Scientist: The target is a TrkA family potassium uptake protein from Actinomycetes, possibly just one domain of it.

Target sequence: MRVSIAGAGQVGRSIARELIAGGHEVTLIERDAAAIQTDAVADAAWVRADACELASLEELGLETFDVAIAATGDDKANLVHSLLAKTEFGVPRTVARVNHPDNEWLFDHQWGVDAAVSMPRLMAALVEEAVEGQAGSTENAGW

Starting minibinder: MKTIDEYIEELLATDDDEEQMRIIEEFIRENGSDDPFGVFKKINEIFEKIGKKDPRLKKLFQRAMVKYLMSID

Predicted complex (target, then binder):
Amino acid sequence: MRVSIAGAGQVGRSIARELIAGGHEVTLIERDAAAIQTDAVADAAWVRADACELASLEELGLETFDVAIAATGDDKANLVHSLLAKTEFGVPRTVARVNHPDNEWLFDHQWGVDAAVSMPRLMAALVEEAVEGQAGSTENAGW
Amino acid sequence: MKTIDEYIEELLATDDDEEQMRIIEEFIRENGSDDPFGVFKKINEIFEKIGKKDPRLKKLFQRAMVKYLMSID
């Protein structure tokens, strides 16, 4: 699949590496020139663009992607990007990172998000699982 | 200030996308200044009141919200 990822911070890069390892084509979208470090994910295409600007997304050809992932640290940007990808470019699948749990209720189909991942809730669930399984926790979880 | 019901009446009184967009943008400006994410709750209330009748109106609200969110950046 062809996958775009808005935000090339640590979360966006980690997602890109996993998807590339899975055989997908990945494009990382990052507006901050200082955050563009192509060697960090050499097999991804890197594009300097504002993921919330229509003209930039048109130039990128966002409509040609199968999945648009919004993985910035800014919930507003993630919501806007997902909405543009869905409504203006017809991207079939949108996935958005939710940084602040109080904003999670916004990230749904009505606002252009097919799947939302709340990073704090996910981390809390993993911690709770690790605490419950303290005597028998899996050591291969990468902690 | 107009009530949510008054905005709904104005929106339903016209089929013109440009006029509907203008009404929606006014609604967002009047209701979004104190809590920019709070206006989403009011928009969802509008959707509940007009129901599933017009996916085109939903798209107009979505487009207006994008403009609004980018303007308060």

Colleague: Every structure and outcome here is a computed prediction, and none is a laboratory measurement.

Scientist: The first step is N44L, in the binder's third helix. How does it fare?

Colleague: Predicted binding is weaker than for the starting design, which remains our reference. N44 hydrogen-bonds to target W111, and leucine's side chain cannot do that. This may contribute, but the edited binder has no reliable placement on the target to inspect.

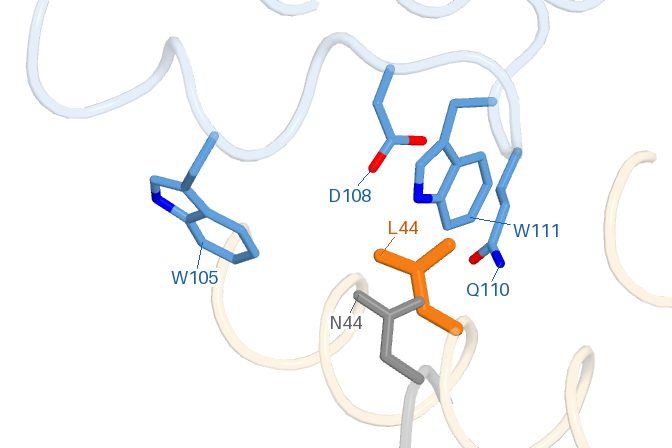
N44L beside target W105, D108, Q110 and W111, with the old side chain gray, the new one orange and target residues blue. These views use one predicted model apiece and draw its polar contacts as dashes; the text counts only contacts that most of the models share.

Scientist: What about F40L with M70I?

Colleague: The pair is computed to be about neutral, so the reference stays. In helix 3, F40 lies against target L79, W105, L106 and W111, while leucine reaches only L106 and W111. In helix 4, M70 meets target C52 and V80, and isoleucine keeps only C52. These particular hydrophobic contacts appear dispensable.

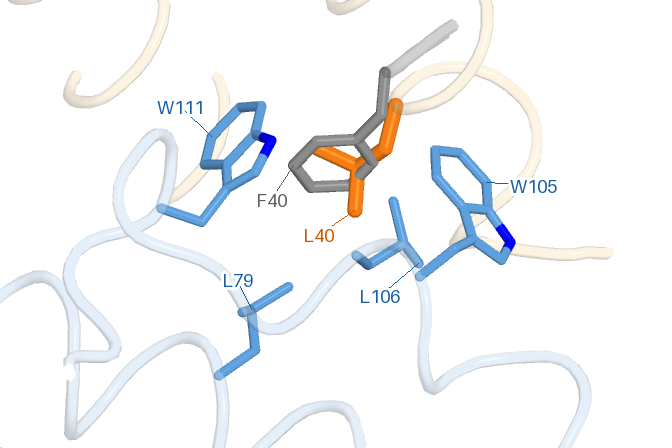
F40L with target L79, W105, L106 and W111.

Scientist: Next is Q62L with I72D, both in helix 4.

Colleague: That design underperforms in silico and is dropped. Q62 rests against target L83 and W111 and hydrogen-bonds to the backbone of Q110, a bond leucine's side chain cannot make. I72 only grazes target K76. The new complex is too uncertain to show which edit does the damage.

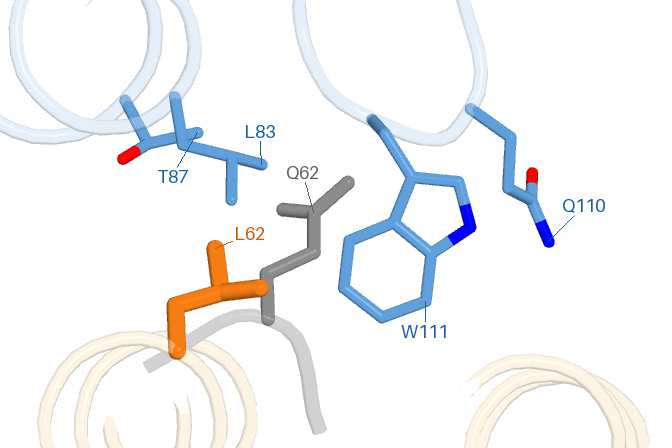
Q62L near target L83, T87, Q110 and W111.

Scientist: And F40L together with L69I?

Colleague: This is computed to be unfavorable, so neither edit stays. L69, in helix 4, sits against target K76 and V80. Isoleucine branches closer to the backbone and may fit there less well. F40L was tolerated earlier, which casts suspicion on L69I, but its partner edit differed and this design gives no trustworthy arrangement.

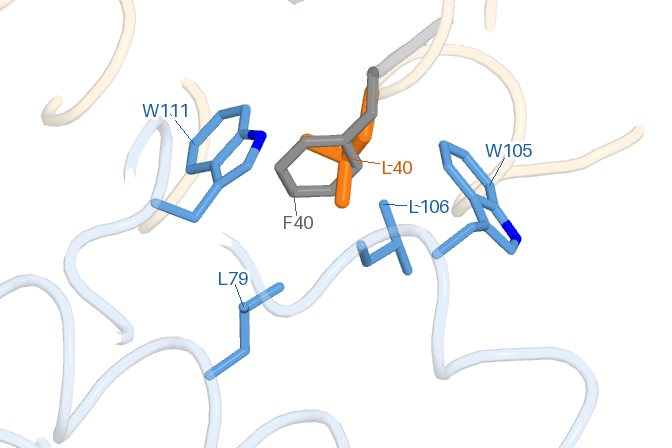
F40L among target L79, W105, L106 and W111.

Scientist: How do F47L and Q62H do?

Colleague: Predicted binding is essentially unchanged, as is the reference. At position 47 in helix 3, leucine makes fuller contact with target Q110, which phenylalanine only brushes. H62 reproduces glutamine's contacts with target L83 and W111 and its bond to the Q110 backbone. That suits histidine, which offers both a flat surface and a hydrogen-bond donor.

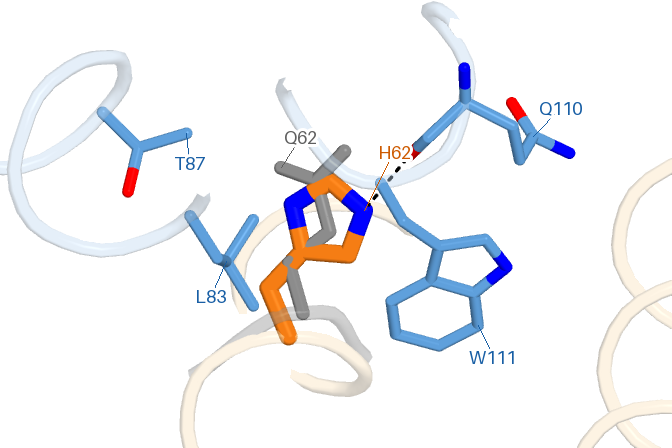
Q62H with target L83, T87, Q110 and W111.

Scientist: What happens with N44D and M70I?

Colleague: They perform about level with the reference in silico and are not kept. D44 gives up the hydrogen bond to target W111 and leans on W105, while I70 only skims target L54 and L84. Binder F37 gains target L79, but F40 loses W105 and L69 loses K76. So the bond at 44 seems not to be essential, and its loss alone may not explain N44L.

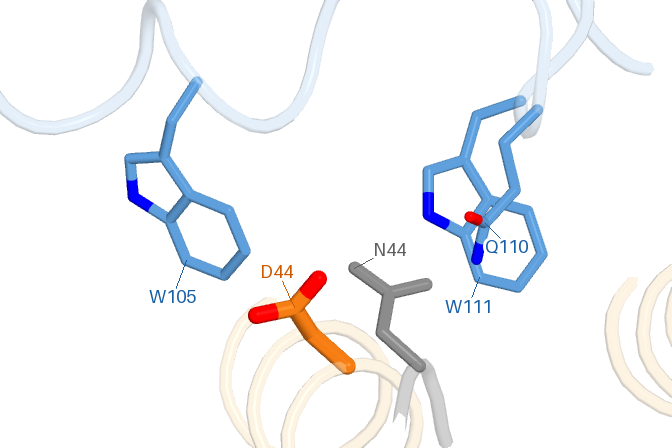
N44D alongside target W105, Q110 and W111.

Scientist: Now F47L with F61Y.

Colleague: Predicted binding is weaker, and the reference holds. F47 has only a glancing contact with target Q110, and F61, in helix 4, has no consistent one. Tyrosine's added hydroxyl could disturb the binder's own packing, but the complex cannot be modelled with confidence and the contacts give no explanation.

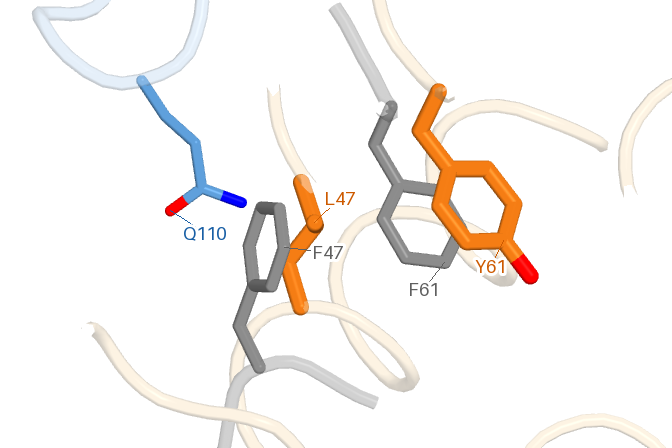
F47L and F61Y, shown with target Q110.

Scientist: What does K58H do by itself?

Colleague: It is computed to make little difference, so K58 stays. Either side chain at this helix 4 position lies along target Q110. Elsewhere, binder Q62 picks up target T87 and L69 loses K76. A full positive charge does not appear necessary for this contact.

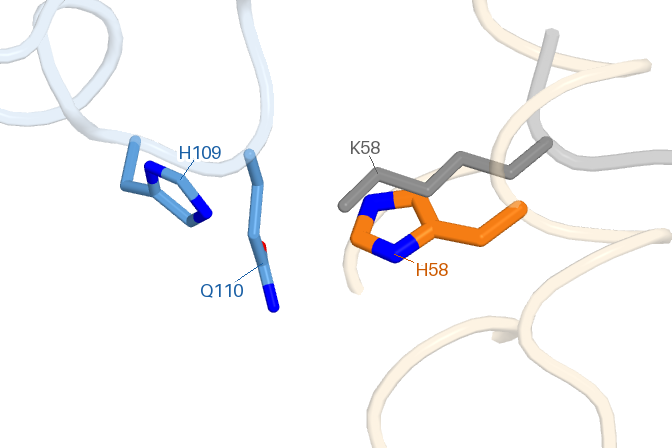
K58H next to target H109 and Q110.

Scientist: And R63M with M70V?

Colleague: Predicted binding stays about the same, and we keep the reference. R63, in helix 4, forms a salt bridge with target E88, whereas uncharged methionine merely rests against it. The short V70 scarcely reaches target C52 and V80. However, binder K59 now pairs with E88 and K58 hydrogen-bonds to target Q110, which may compensate.

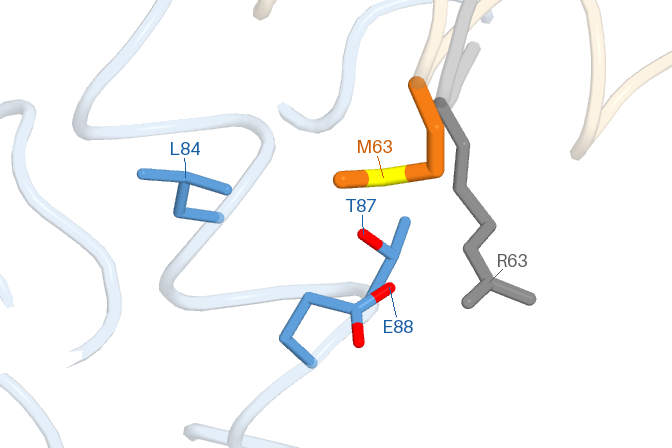
R63M near target L84, T87 and E88.

Scientist: The next step combines Q62H and M70K.

Colleague: It outperforms the reference in silico and replaces it. H62 preserves glutamine's contacts. Where methionine offered only hydrophobic contact, K70 hydrogen-bonds to the backbone of target C52 and forms a salt bridge with E53. Binder K58 also gains a hydrogen bond to target Q110. Lysine's long reach and charged tip are a plausible source of the gain, though M70K is not tested alone.

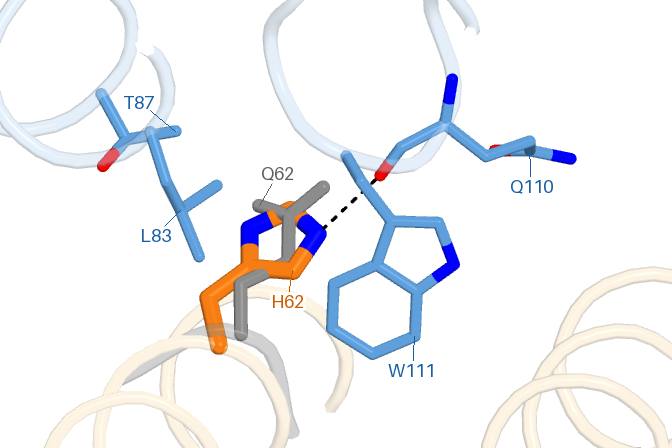
Q62H against target L83, T87, Q110 and W111.

Scientist: What about F40A?

Colleague: Predicted binding is much stronger, making this the new reference. Alanine still touches target W105, L106 and W111, giving up only L79. Meanwhile binder F37 gains target D75 and L79, and P36, in the loop before helix 3, meets K76. My inference is that removing the bulky ring lets this end of the helix settle closer to the target.

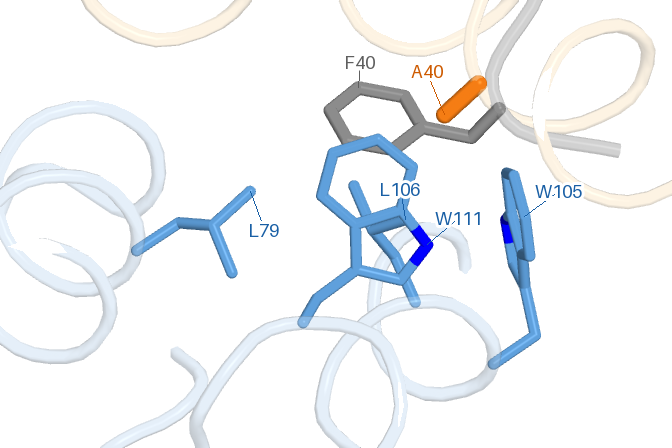
F40A with target L79, W105, L106 and W111.

Scientist: How does F47L fare with D73N?

Colleague: The combination is computed to be unfavorable and is set aside. In the current reference, F47 contacts target W111, while leucine only brushes Q110. At the binder's C-terminus, N73 removes a negative charge near target D74 and lightly touches K76. That should ease repulsion, so the lost aromatic contact is the likelier cost, although the edits are not separated.

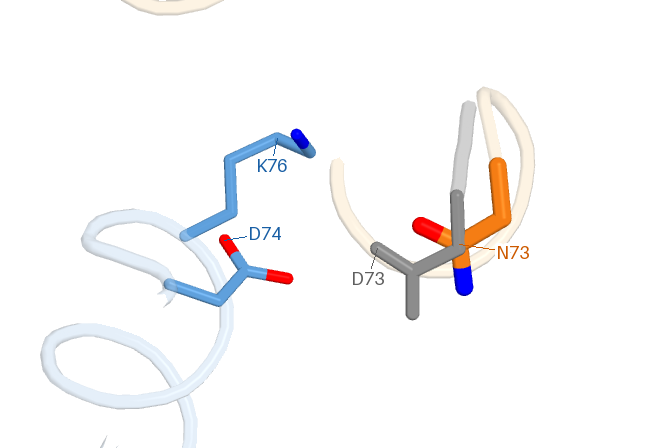
D73N near target D74 and K76.

Scientist: And A40L alone?

Colleague: It underperforms by a wide margin in silico, so alanine stays. Leucine retains target L106 and W111 but loses W105, and binder K59 loses a hydrogen bond to the backbone of target T87. Leucine earlier looked comparable to phenylalanine, so both are probably too bulky for the close fit alanine allows.

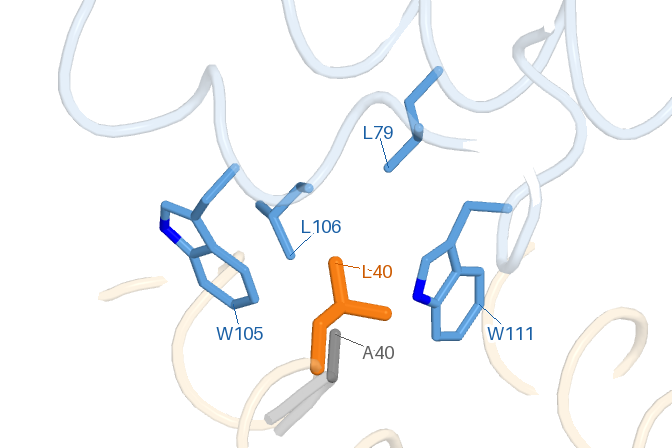
A40L among target L79, W105, L106 and W111.

Scientist: Next come K59L and I72V, in helix 4.

Colleague: Together they are computed to be favorable, and both enter the reference. L59 trades lysine's bond to the target T87 backbone for faint contact with T87 and E88. V72 lies against target K76, as isoleucine does by this stage. These contacts do not explain the gain, and neither edit can be credited separately.

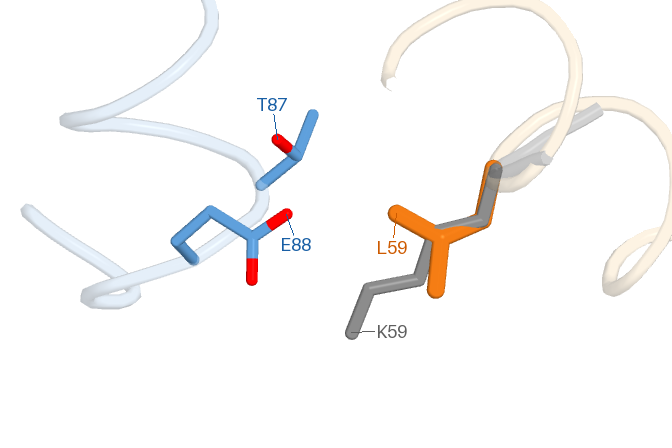
K59L beside target T87 and E88.

Scientist: What about K58S with L59E?

Colleague: Predicted binding is far weaker, so both are discarded. K58 lies along target Q110 and hydrogen-bonds to it, but serine can hardly reach it. E59 makes no lasting contact and puts a negative charge in the vicinity of target E88. Binder F47 gains target Q110, while A40 loses W105. Lost reach and charge repulsion could both contribute.

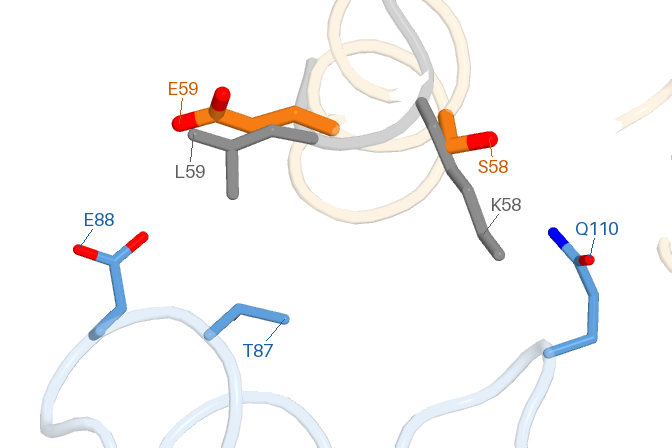
K58S and L59E with target T87, E88 and Q110.

Scientist: And F47S with K70N?

Colleague: This pair underperforms in silico, leaving the reference in place. S47 loses target W111 and only grazes Q110. N70 keeps the bond to the target C52 backbone but loses the E53 salt bridge and lysine's contact with V80. Binder A40 also parts from target W105 and L106, and K58 loses its bond to Q110. Either shortened side chain could be loosening the interface.

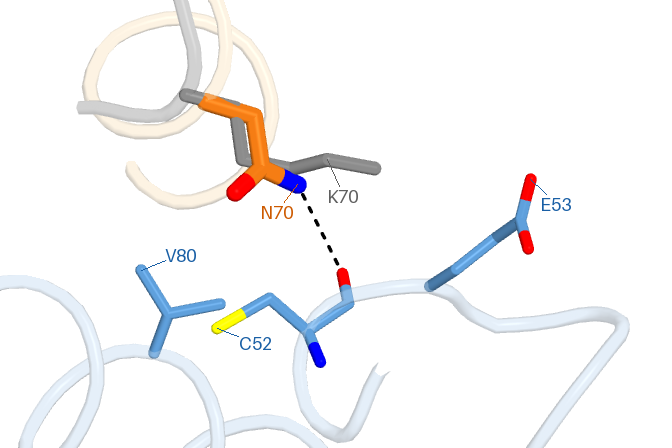
K70N near target C52, E53 and V80.

Scientist: What does P36R do?

Colleague: It is computed to be roughly neutral and is not adopted. Proline touches target K76, whereas arginine finds no stable partner. Binder K70 gains contact with target C52, while A40 loses L106 and V72 loses K76. The proline's contact seems to matter little.

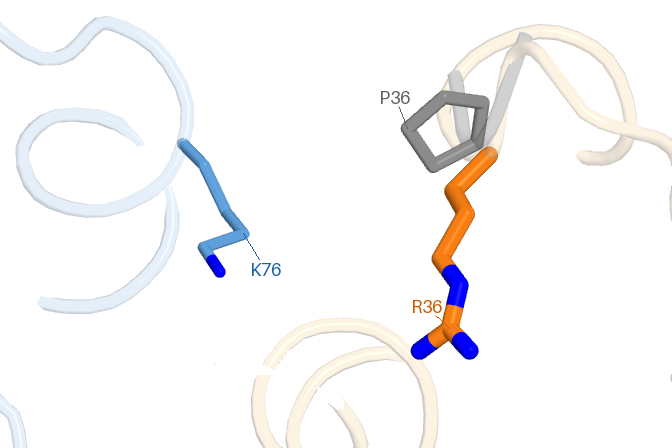
P36R with target K76.

Scientist: Which design is best overall?

Colleague: The one carrying F40A, K59L, Q62H, M70K and I72V. Its predicted binding is much stronger than the starting design's, and its interface is modelled with confidence.

Final sequence: MKTIDEYIEELLATDDDEEQMRIIEEFIRENGSDDPFGVAKKINEIFEKIGKKDPRLKLLFHRAMVKYLKSVD

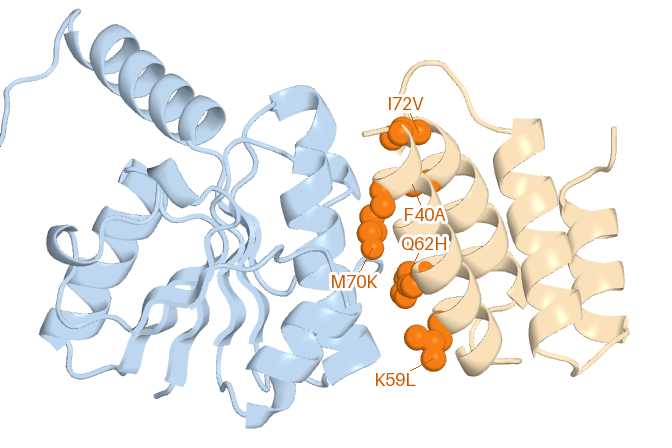
The final complex, with the target pale blue, the binder pale orange and side chains that differ from the start as orange spheres.

Scientist: So what does this target want from a binder?

Colleague: The predictions favor a close fit by helices 3 and 4 over a largely hydrophobic surface. The clearest preference is for a small residue, alanine, at binder position 40, facing target W105, L106 and W111. Beside it, the aromatic F37 covers target D75, K76, L79, N103 and L106. Binder I43, F47 and M65 gather around target W111, while V66 and L69 cover target L83, L84 and V80. Several of these positions are never varied, so their roles rest on modelled contacts alone.

Around that surface, the predictions favor polar side chains that reach their partners: histidine or glutamine at 62 for the target's Q110 backbone, lysine or histidine at 58 for Q110, and lysine at 70 for C52 and E53. Binder N44 bonds to target W111 and R63 pairs with E88, though both tolerate some substitution.

The predictions disfavor bulk at 40 and leucine at 44. With less certainty, because the edits come in pairs, they also argue against leucine at 62, isoleucine at 69, an acid at 59, serine at 58, and shortening F47 or K70 once the close fit is established.